The target is the sulfurtransferase complex subunit TusB from Oceanospirillales: MTTLHTINKPSQSSPALSYAQSALLPGDTLLFIEDGVFSLIENSQSCDIIKTLHDQHAITALLPDVRARGLNNRLPEWVTLVDYDRFVELTETHAKTLSWT

The starting nanobody, numbered sequentially along its chain, is: QVQLQESGGGLVQPGGSLRLSCAASGFTFKYYAMSWVRQAPGEGREWVSGISSIDGRTDYADSVKGRFTIARDNVKNTLYLLMDSLKSDDTAVYYCAKIPNNIDNIKGGGFDSWGQGTQVTVSS

The two are predicted to dock like this:
Amino acid sequence: MTTLHTINKPSQSSPALSYAQSALLPGDTLLFIEDGVFSLIENSQSCDIIKTLHDQHAITALLPDVRARGLNNRLPEWVTLVDYDRFVELTETHAKTLSWT
Amino acid sequence: QVQLQESGGGLVQPGGSLRLSCAASGFTFKYYAMSWVRQAPGEGREWVSGISSIDGRTDYADSVKGRFTIARDNVKNTLYLLMDSLKSDDTAVYYCAKIPNNIDNIKGGGFDSWGQGTQVTVSS
């Protein structure tokens, strides 16, 4: 009964994170993709907010999108990186996937 | 400093069972996928099993599927391997292994830390 929430816009340009946050239920996972990965940069205001969710939710980012933006060494260790194969597996292990833009 | 300490090995007859433990310290255990790897005498290291940091997904080498169970306790920072129906081919030193970054890869190579290992010997 868990949901995978994908977020493809940074908090500076979209309410996607805020909307996803209001819909989170226990066991739900956040997956940041595309430009959404910029919200996870260590020591940013958005990263500090997202960190408060980590105790209850897995916080993940799509590795190809992180690499494409040069962010490999700029995300905190509590952000789990997933490749496309792992992304597919996450969609299979969660009851549904919601995309927030 | 990352420290991994395996225990629970021993001598057991074919068909027997063992539970291996790996105590982890020096890093935030719950953020990392973890694996068991084994090395038989005169052989290279063989990946045995892995467990995800994010959703509890597990995977196993074909040679141990259905007989071994990997588990983790993030409160105790401990990784387990429950081994049932042991065979002589399972004789090896078993290592607990950590991936060097936070990529959730439960079949991966590129491990950056392991313990000293625990010997499992299956002999009739």

All structures and binding effects here are computed rather than measured, so they may be mistaken.

Looking first at I103->V, the predicted binding verdict is neutral. In the binder's CDR3, I103 rests against target L63 and L81. The shorter valine keeps only L63, at no apparent cost. The starting nanobody remains the working design, the base for the next round.

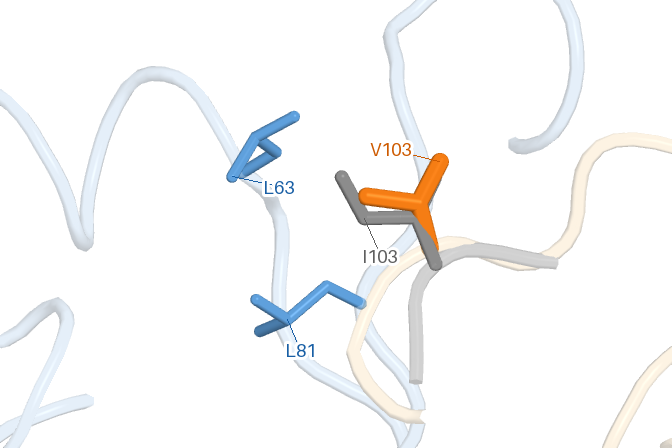
I103->V beside target L63 and L81, with the old side chain gray, the new one orange and target residues blue. These views use one predicted model apiece and draw its polar contacts as dashes; only those that persist from model to model count as bonds in the text.

If we introduce K30->R + I54->V + R57->Y + K107->R, we see tighter predicted binding. In CDR2, Y57 gives up a salt bridge to target E89 but removes a positive charge beside target R86, and lies against R86, E89 and T93. Binder R107 forms its own bridge to E89. V54 keeps target T60 and T80 while losing A58 and L90, and R30 grazes target H54. Better charge placement may help, though no substitution is isolated. All four enter the working design.

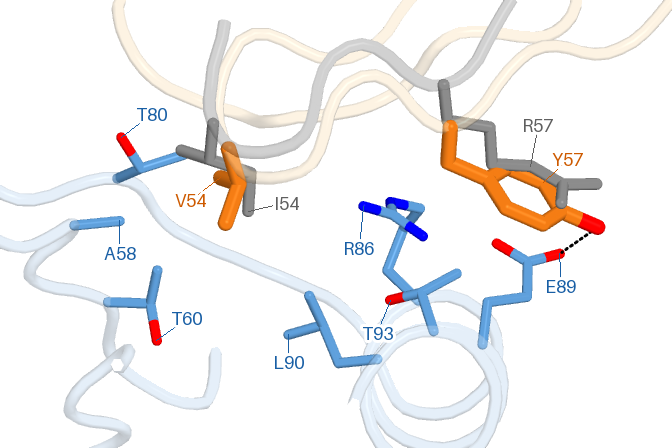
I54->V + R57->Y near target T60, T80, R86, E89 and T93.

R30->A + S52->A + V54->D + I103->Q versus the working design: a large predicted advantage to the working design. The variant has no reliable placement on the target. Alanine cannot supply S52's hydrogen bond to target R86, and polar groups replace nonpolar ones facing target T60, T80, L63 and L81. Any of these could contribute.

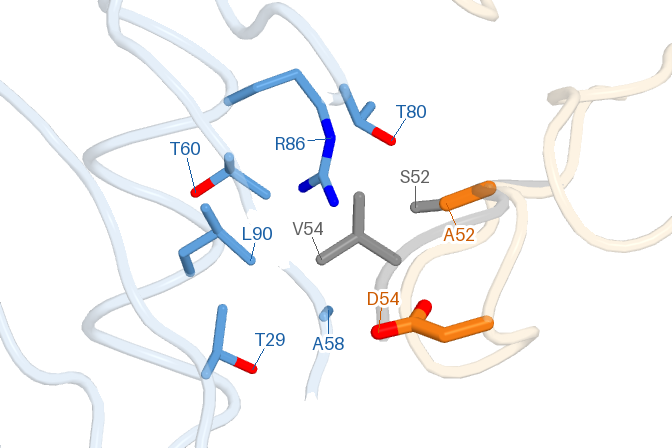
V54->D + S52->A overlaid on the working design's pose, near target T60, T80 and R86.

Mutant V54->M has diminished predicted binding. Methionine reaches beyond target T60 and T80 to A58 and L90, but the neighboring binder D55 loses its contact with L90 and its hydrogen bond to target T93. The longer side chain may crowd its neighbor.

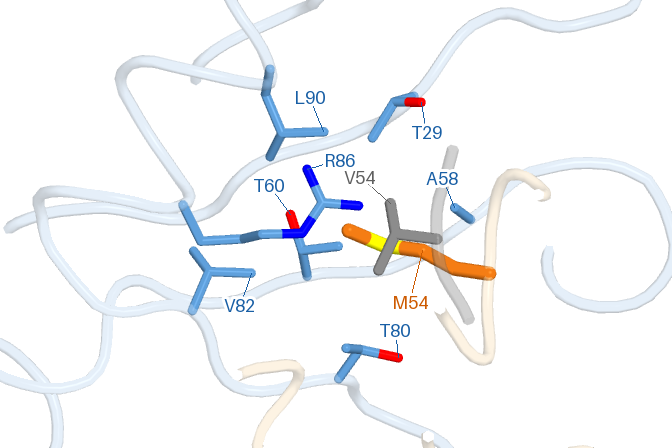
V54->M among target A58, T60, T80 and L90.

For Y31->K + D55->I + Y57->E + I103->V, the predicted verdict is strongly unfavorable, and no dependable complex emerges. The substitutions remove the ring lying on target H54, E77 and W78, take away a salt bridge to target R86, and put an acid near target E89. Since I103->V alone is neutral in the starting design, the other three are likelier causes.

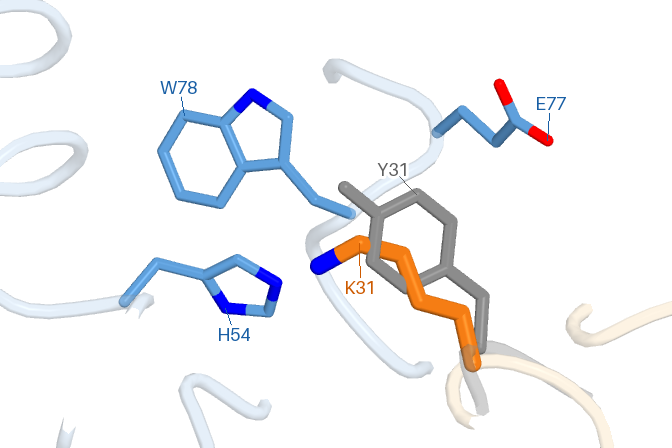
Y31->K overlaid on the working design's pose, with target H54, E77 and W78.

With D55->Y, we see much looser predicted binding. Binder D55 pairs with target R86, hydrogen-bonds to T93 and touches L90, whereas tyrosine keeps only L90. Binder S52 and D104 also lose their bonds to R86, suggesting that the aspartate steadies a whole network around this arginine.

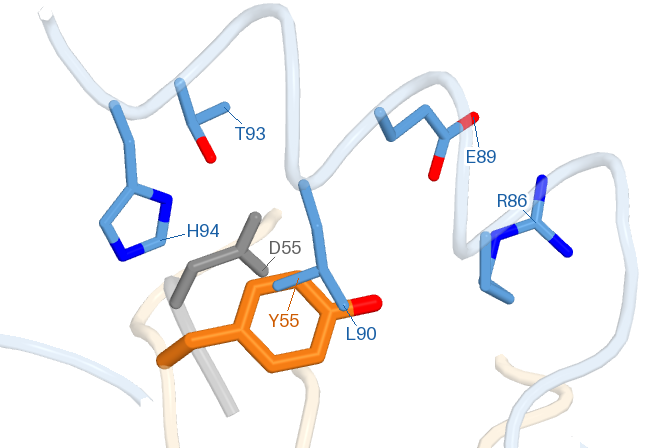
Binder D55->Y beside target R86, L90 and T93.

R30->K + Y57->R + P100->L + N101->G against the working design: the predicted advantage goes to the working design. R57 regains the bridge to target E89 but again sets a positive charge beside target R86, and K30 loses the light touch on target H54. Positions 100 and 101 make no lasting contact, so any effect there is probably indirect.

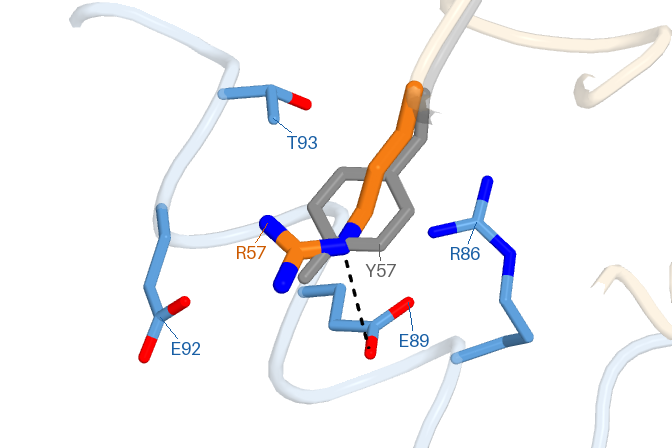
Y57->R near target R86, E89 and T93.

Mutant S52->D shows sharply diminished predicted binding and cannot be placed with confidence. Serine hydrogen-bonds to target R86, so an acid might seem a natural replacement. However, binder D55 and D104 already pair with that arginine, and another carboxylate may crowd or repel them.

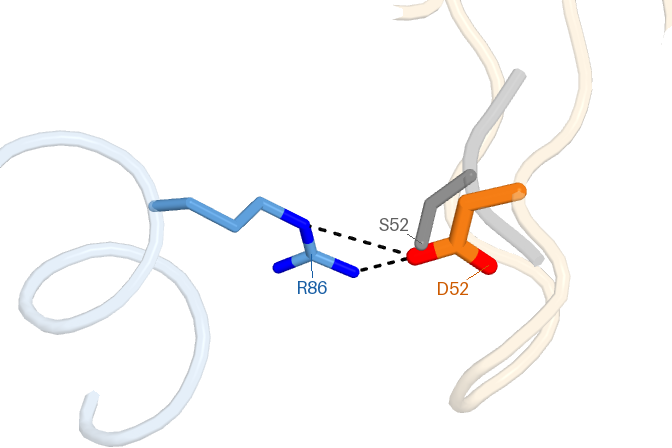
S52->D beside target R86.

Looking at I106->P, the predicted verdict is favorable. Isoleucine has no stable target contact, while proline sits against target R86 and may also stiffen CDR3. Elsewhere, binder Y31 gains a hydrogen bond to target H54, and Y57 loses contact with target T93. P106 joins the working design.

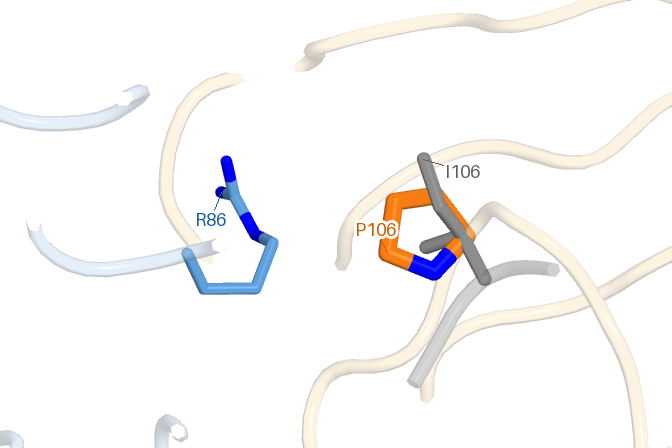
I106->P beside target R86.

If we introduce I103->Y, we see looser predicted binding. Tyrosine retains target L63 and L81 and adds packing and a hydrogen bond with target D83, so the contacts do not explain the loss. The ring may simply fit this nonpolar patch less comfortably than isoleucine or valine.

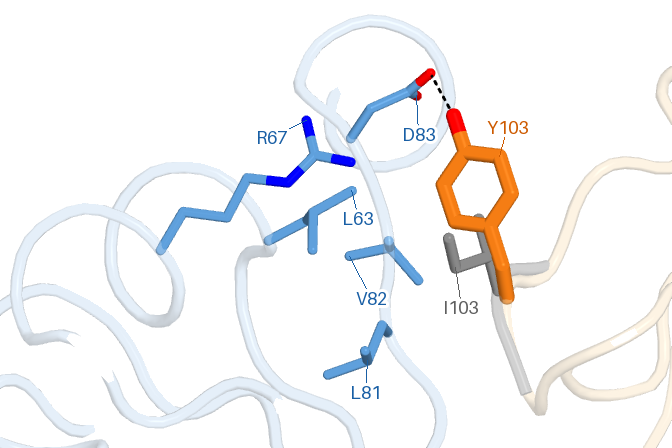
I103->Y with target L63, L81 and D83.

S53->G versus the working design is a predicted tie. Serine only brushes target T80, and glycine's loss of that contact seems to matter little. The working design keeps S53.

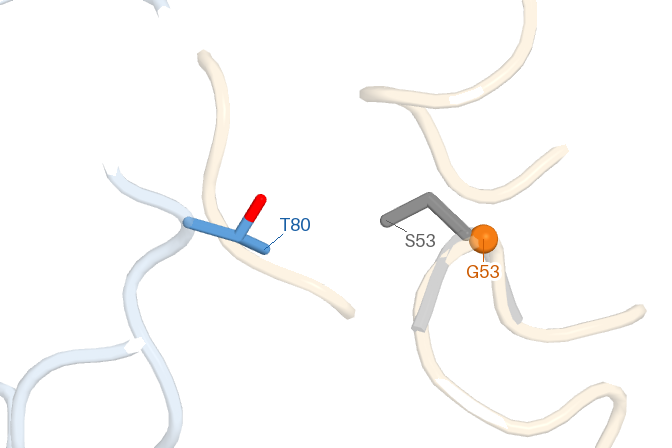
S53->G near target T80.

In mutant Y31->S + N102->T + D104->T + R107->N, predicted binding is greatly diminished, with no trustworthy bound arrangement. Gone are the ring on target W78, the asparagine that bonds to the backbone of target E77 and V79, and charged partners for target R86 and E89. This round cannot separate their contributions.

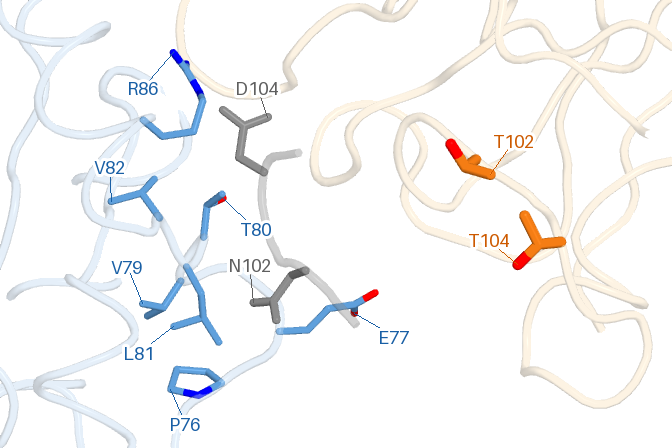
N102->T + D104->T overlaid on the working design's pose, near target E77, V79, L81 and R86.

For R30->K + D55->G + Y57->R + I103->Y, the computed verdict is strongly unfavorable, and the binder's position is again uncertain. In the working design, R30 now forms a salt bridge with the target's own D55, which lysine may not preserve. Glycine removes the binder's D55 carboxylate from target R86 just as R57 returns a positive charge nearby, plausibly a costly combination.

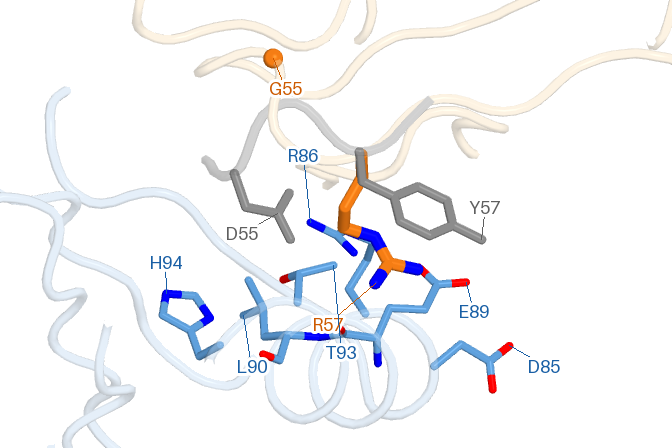
Y57->R + D55->G overlaid on the working design's pose, near target R86, E89 and T93.

Introducing R30->K + Y57->R + I99->V + I103->N gives much looser predicted binding. K30 loses the bridge to target D55, R57 pairs with target E89 but no longer lies on R86, and position 99 stays out of contact. Polar N103 leaves target L63 and scarcely reaches L81. The bonds to the backbone of target E77, V79 and L81 pass from binder N102 to N101, suggesting that CDR3 slips by one residue.

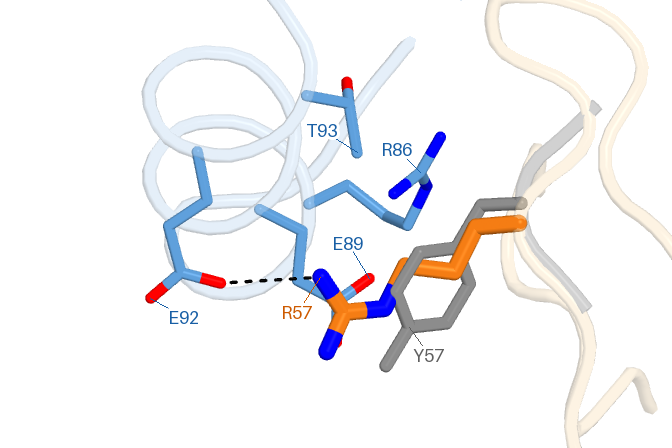
Y57->R with target R86, E89, E92 and T93.

N101->G + G108->S versus the working design: predicted advantage to the working design. Neither position holds a target contact before or after, so the contacts offer no explanation. Adding one glycine and removing another may alter the shapes CDR3 prefers.

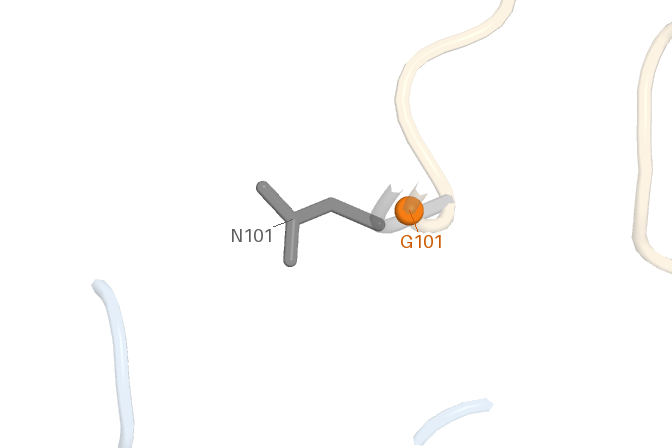
N101->G, with no target residue near enough to draw.

Mutant D55->L has greatly diminished predicted binding. Leucine touches target R86 and L90 but cannot form the salt bridge or the hydrogen bond to target T93, and binder S52 loses its bond to R86. As leucine is close to aspartate in shape, the need here appears to be for charge and hydrogen bonding, consistent with the tyrosine result.

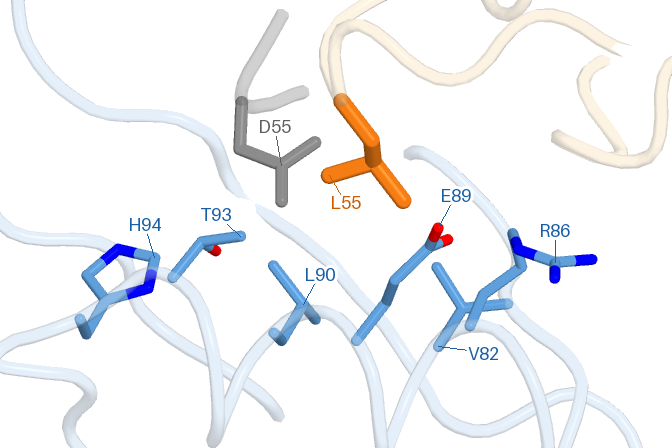
Binder D55->L beside target R86, L90 and T93.

Looking at R30->L + Y32->A + Y57->K + N102->W, the predicted verdict is strongly unfavorable. L30 loses target D55, A32 loses target E77, and K57 touches target E89 without tyrosine's hydrogen bond. W102 keeps the main-chain bond to target L81 but drops those to E77 and V79. It also lies against L81, perhaps displacing binder I103, which loses both L63 and L81. No single substitution can be blamed.

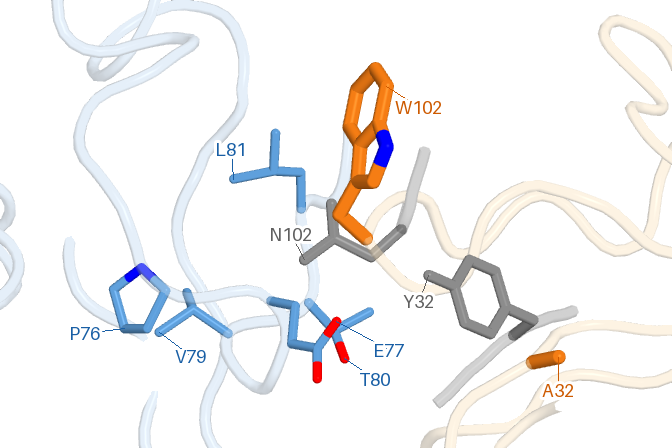
N102->W + Y32->A near target E77, V79 and L81.

If we introduce R30->E, we see looser predicted binding. The charge reversal removes the salt bridge to target D55 and may repel that acid. Binder Y31 also loses its hydrogen bond to target H54, and V54 loses a contact with target L90 that it makes in the working design.

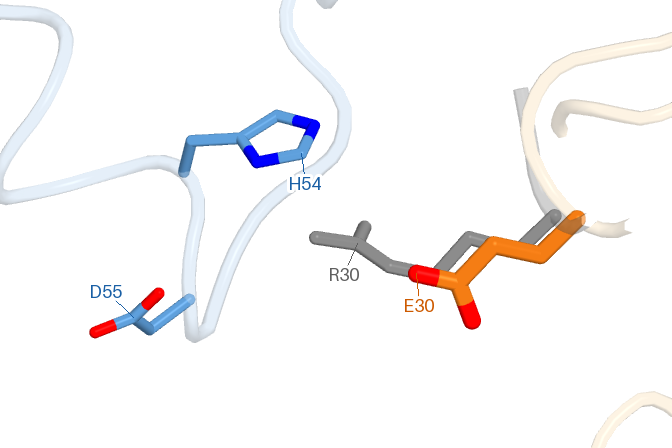
R30->E near target H54 and D55.

P100->A + G110->E versus the working design: predicted advantage to the variant. Neither CDR3 position engages the target steadily in either design, so contacts do not account for the gain. A change in loop shape or flexibility is possible. Both substitutions are kept.

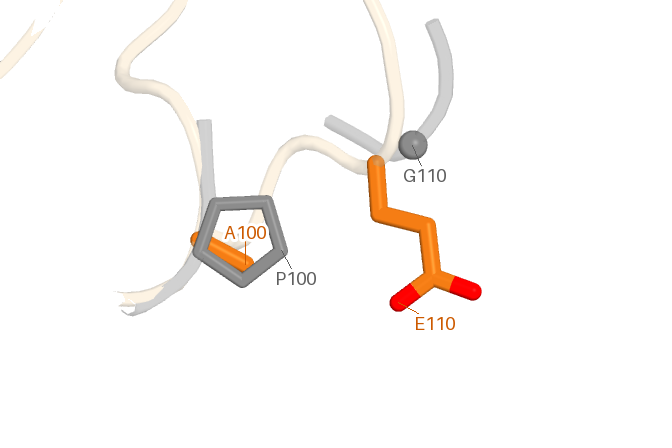
P100->A + G110->E, with no target residue near enough to draw.

The best design overall carries K30->R + I54->V + R57->Y + P100->A + I106->P + K107->R + G110->E. It is predicted to bind far better than the starting nanobody, through a confidently modelled interface.

Its sequence is: QVQLQESGGGLVQPGGSLRLSCAASGFTFRYYAMSWVRQAPGEGREWVSGISSVDGYTDYADSVKGRFTIARDNVKNTLYLLMDSLKSDDTAVYYCAKIANNIDNPRGGEFDSWGQGTQVTVSS

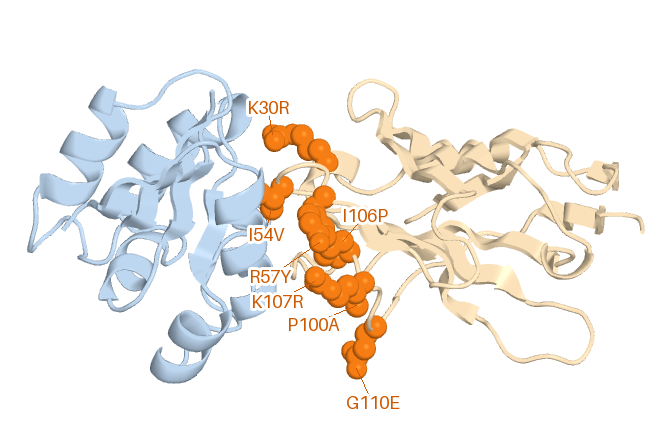
The final complex, with the target pale blue, the binder pale orange and side chains that differ from the start as orange spheres.

The predictions favor a binder that surrounds target R86 with a small hydroxyl at 52, aspartates at 55 and 104, and packing from Y57 and P106. Single substitutions support S52, D55 and P106 most directly. Target E89 appears better served by Y57 and R107 than by an arginine at 57, though that evidence comes from combined substitutions.

Along the target's E77 to L81 stretch, the favored designs use N102 and D104 for hydrogen bonds to the backbone, with isoleucine or valine at 103 facing target L63 and a compact nonpolar residue at 54 on target T60 and T80. In CDR1, they place tyrosines at 31 and 32 on the patch formed by target H54, E77 and W78, and arginine at 30 opposite target D55.

The predictions disfavor acids at binder positions 30 and 52, leucine or tyrosine at 55, methionine at 54 and tyrosine at 103. The last two add contacts yet fare worse, so fit seems to count for more than reach. CDR3 positions outside the interface also need care, since changing them can move predicted binding in either direction.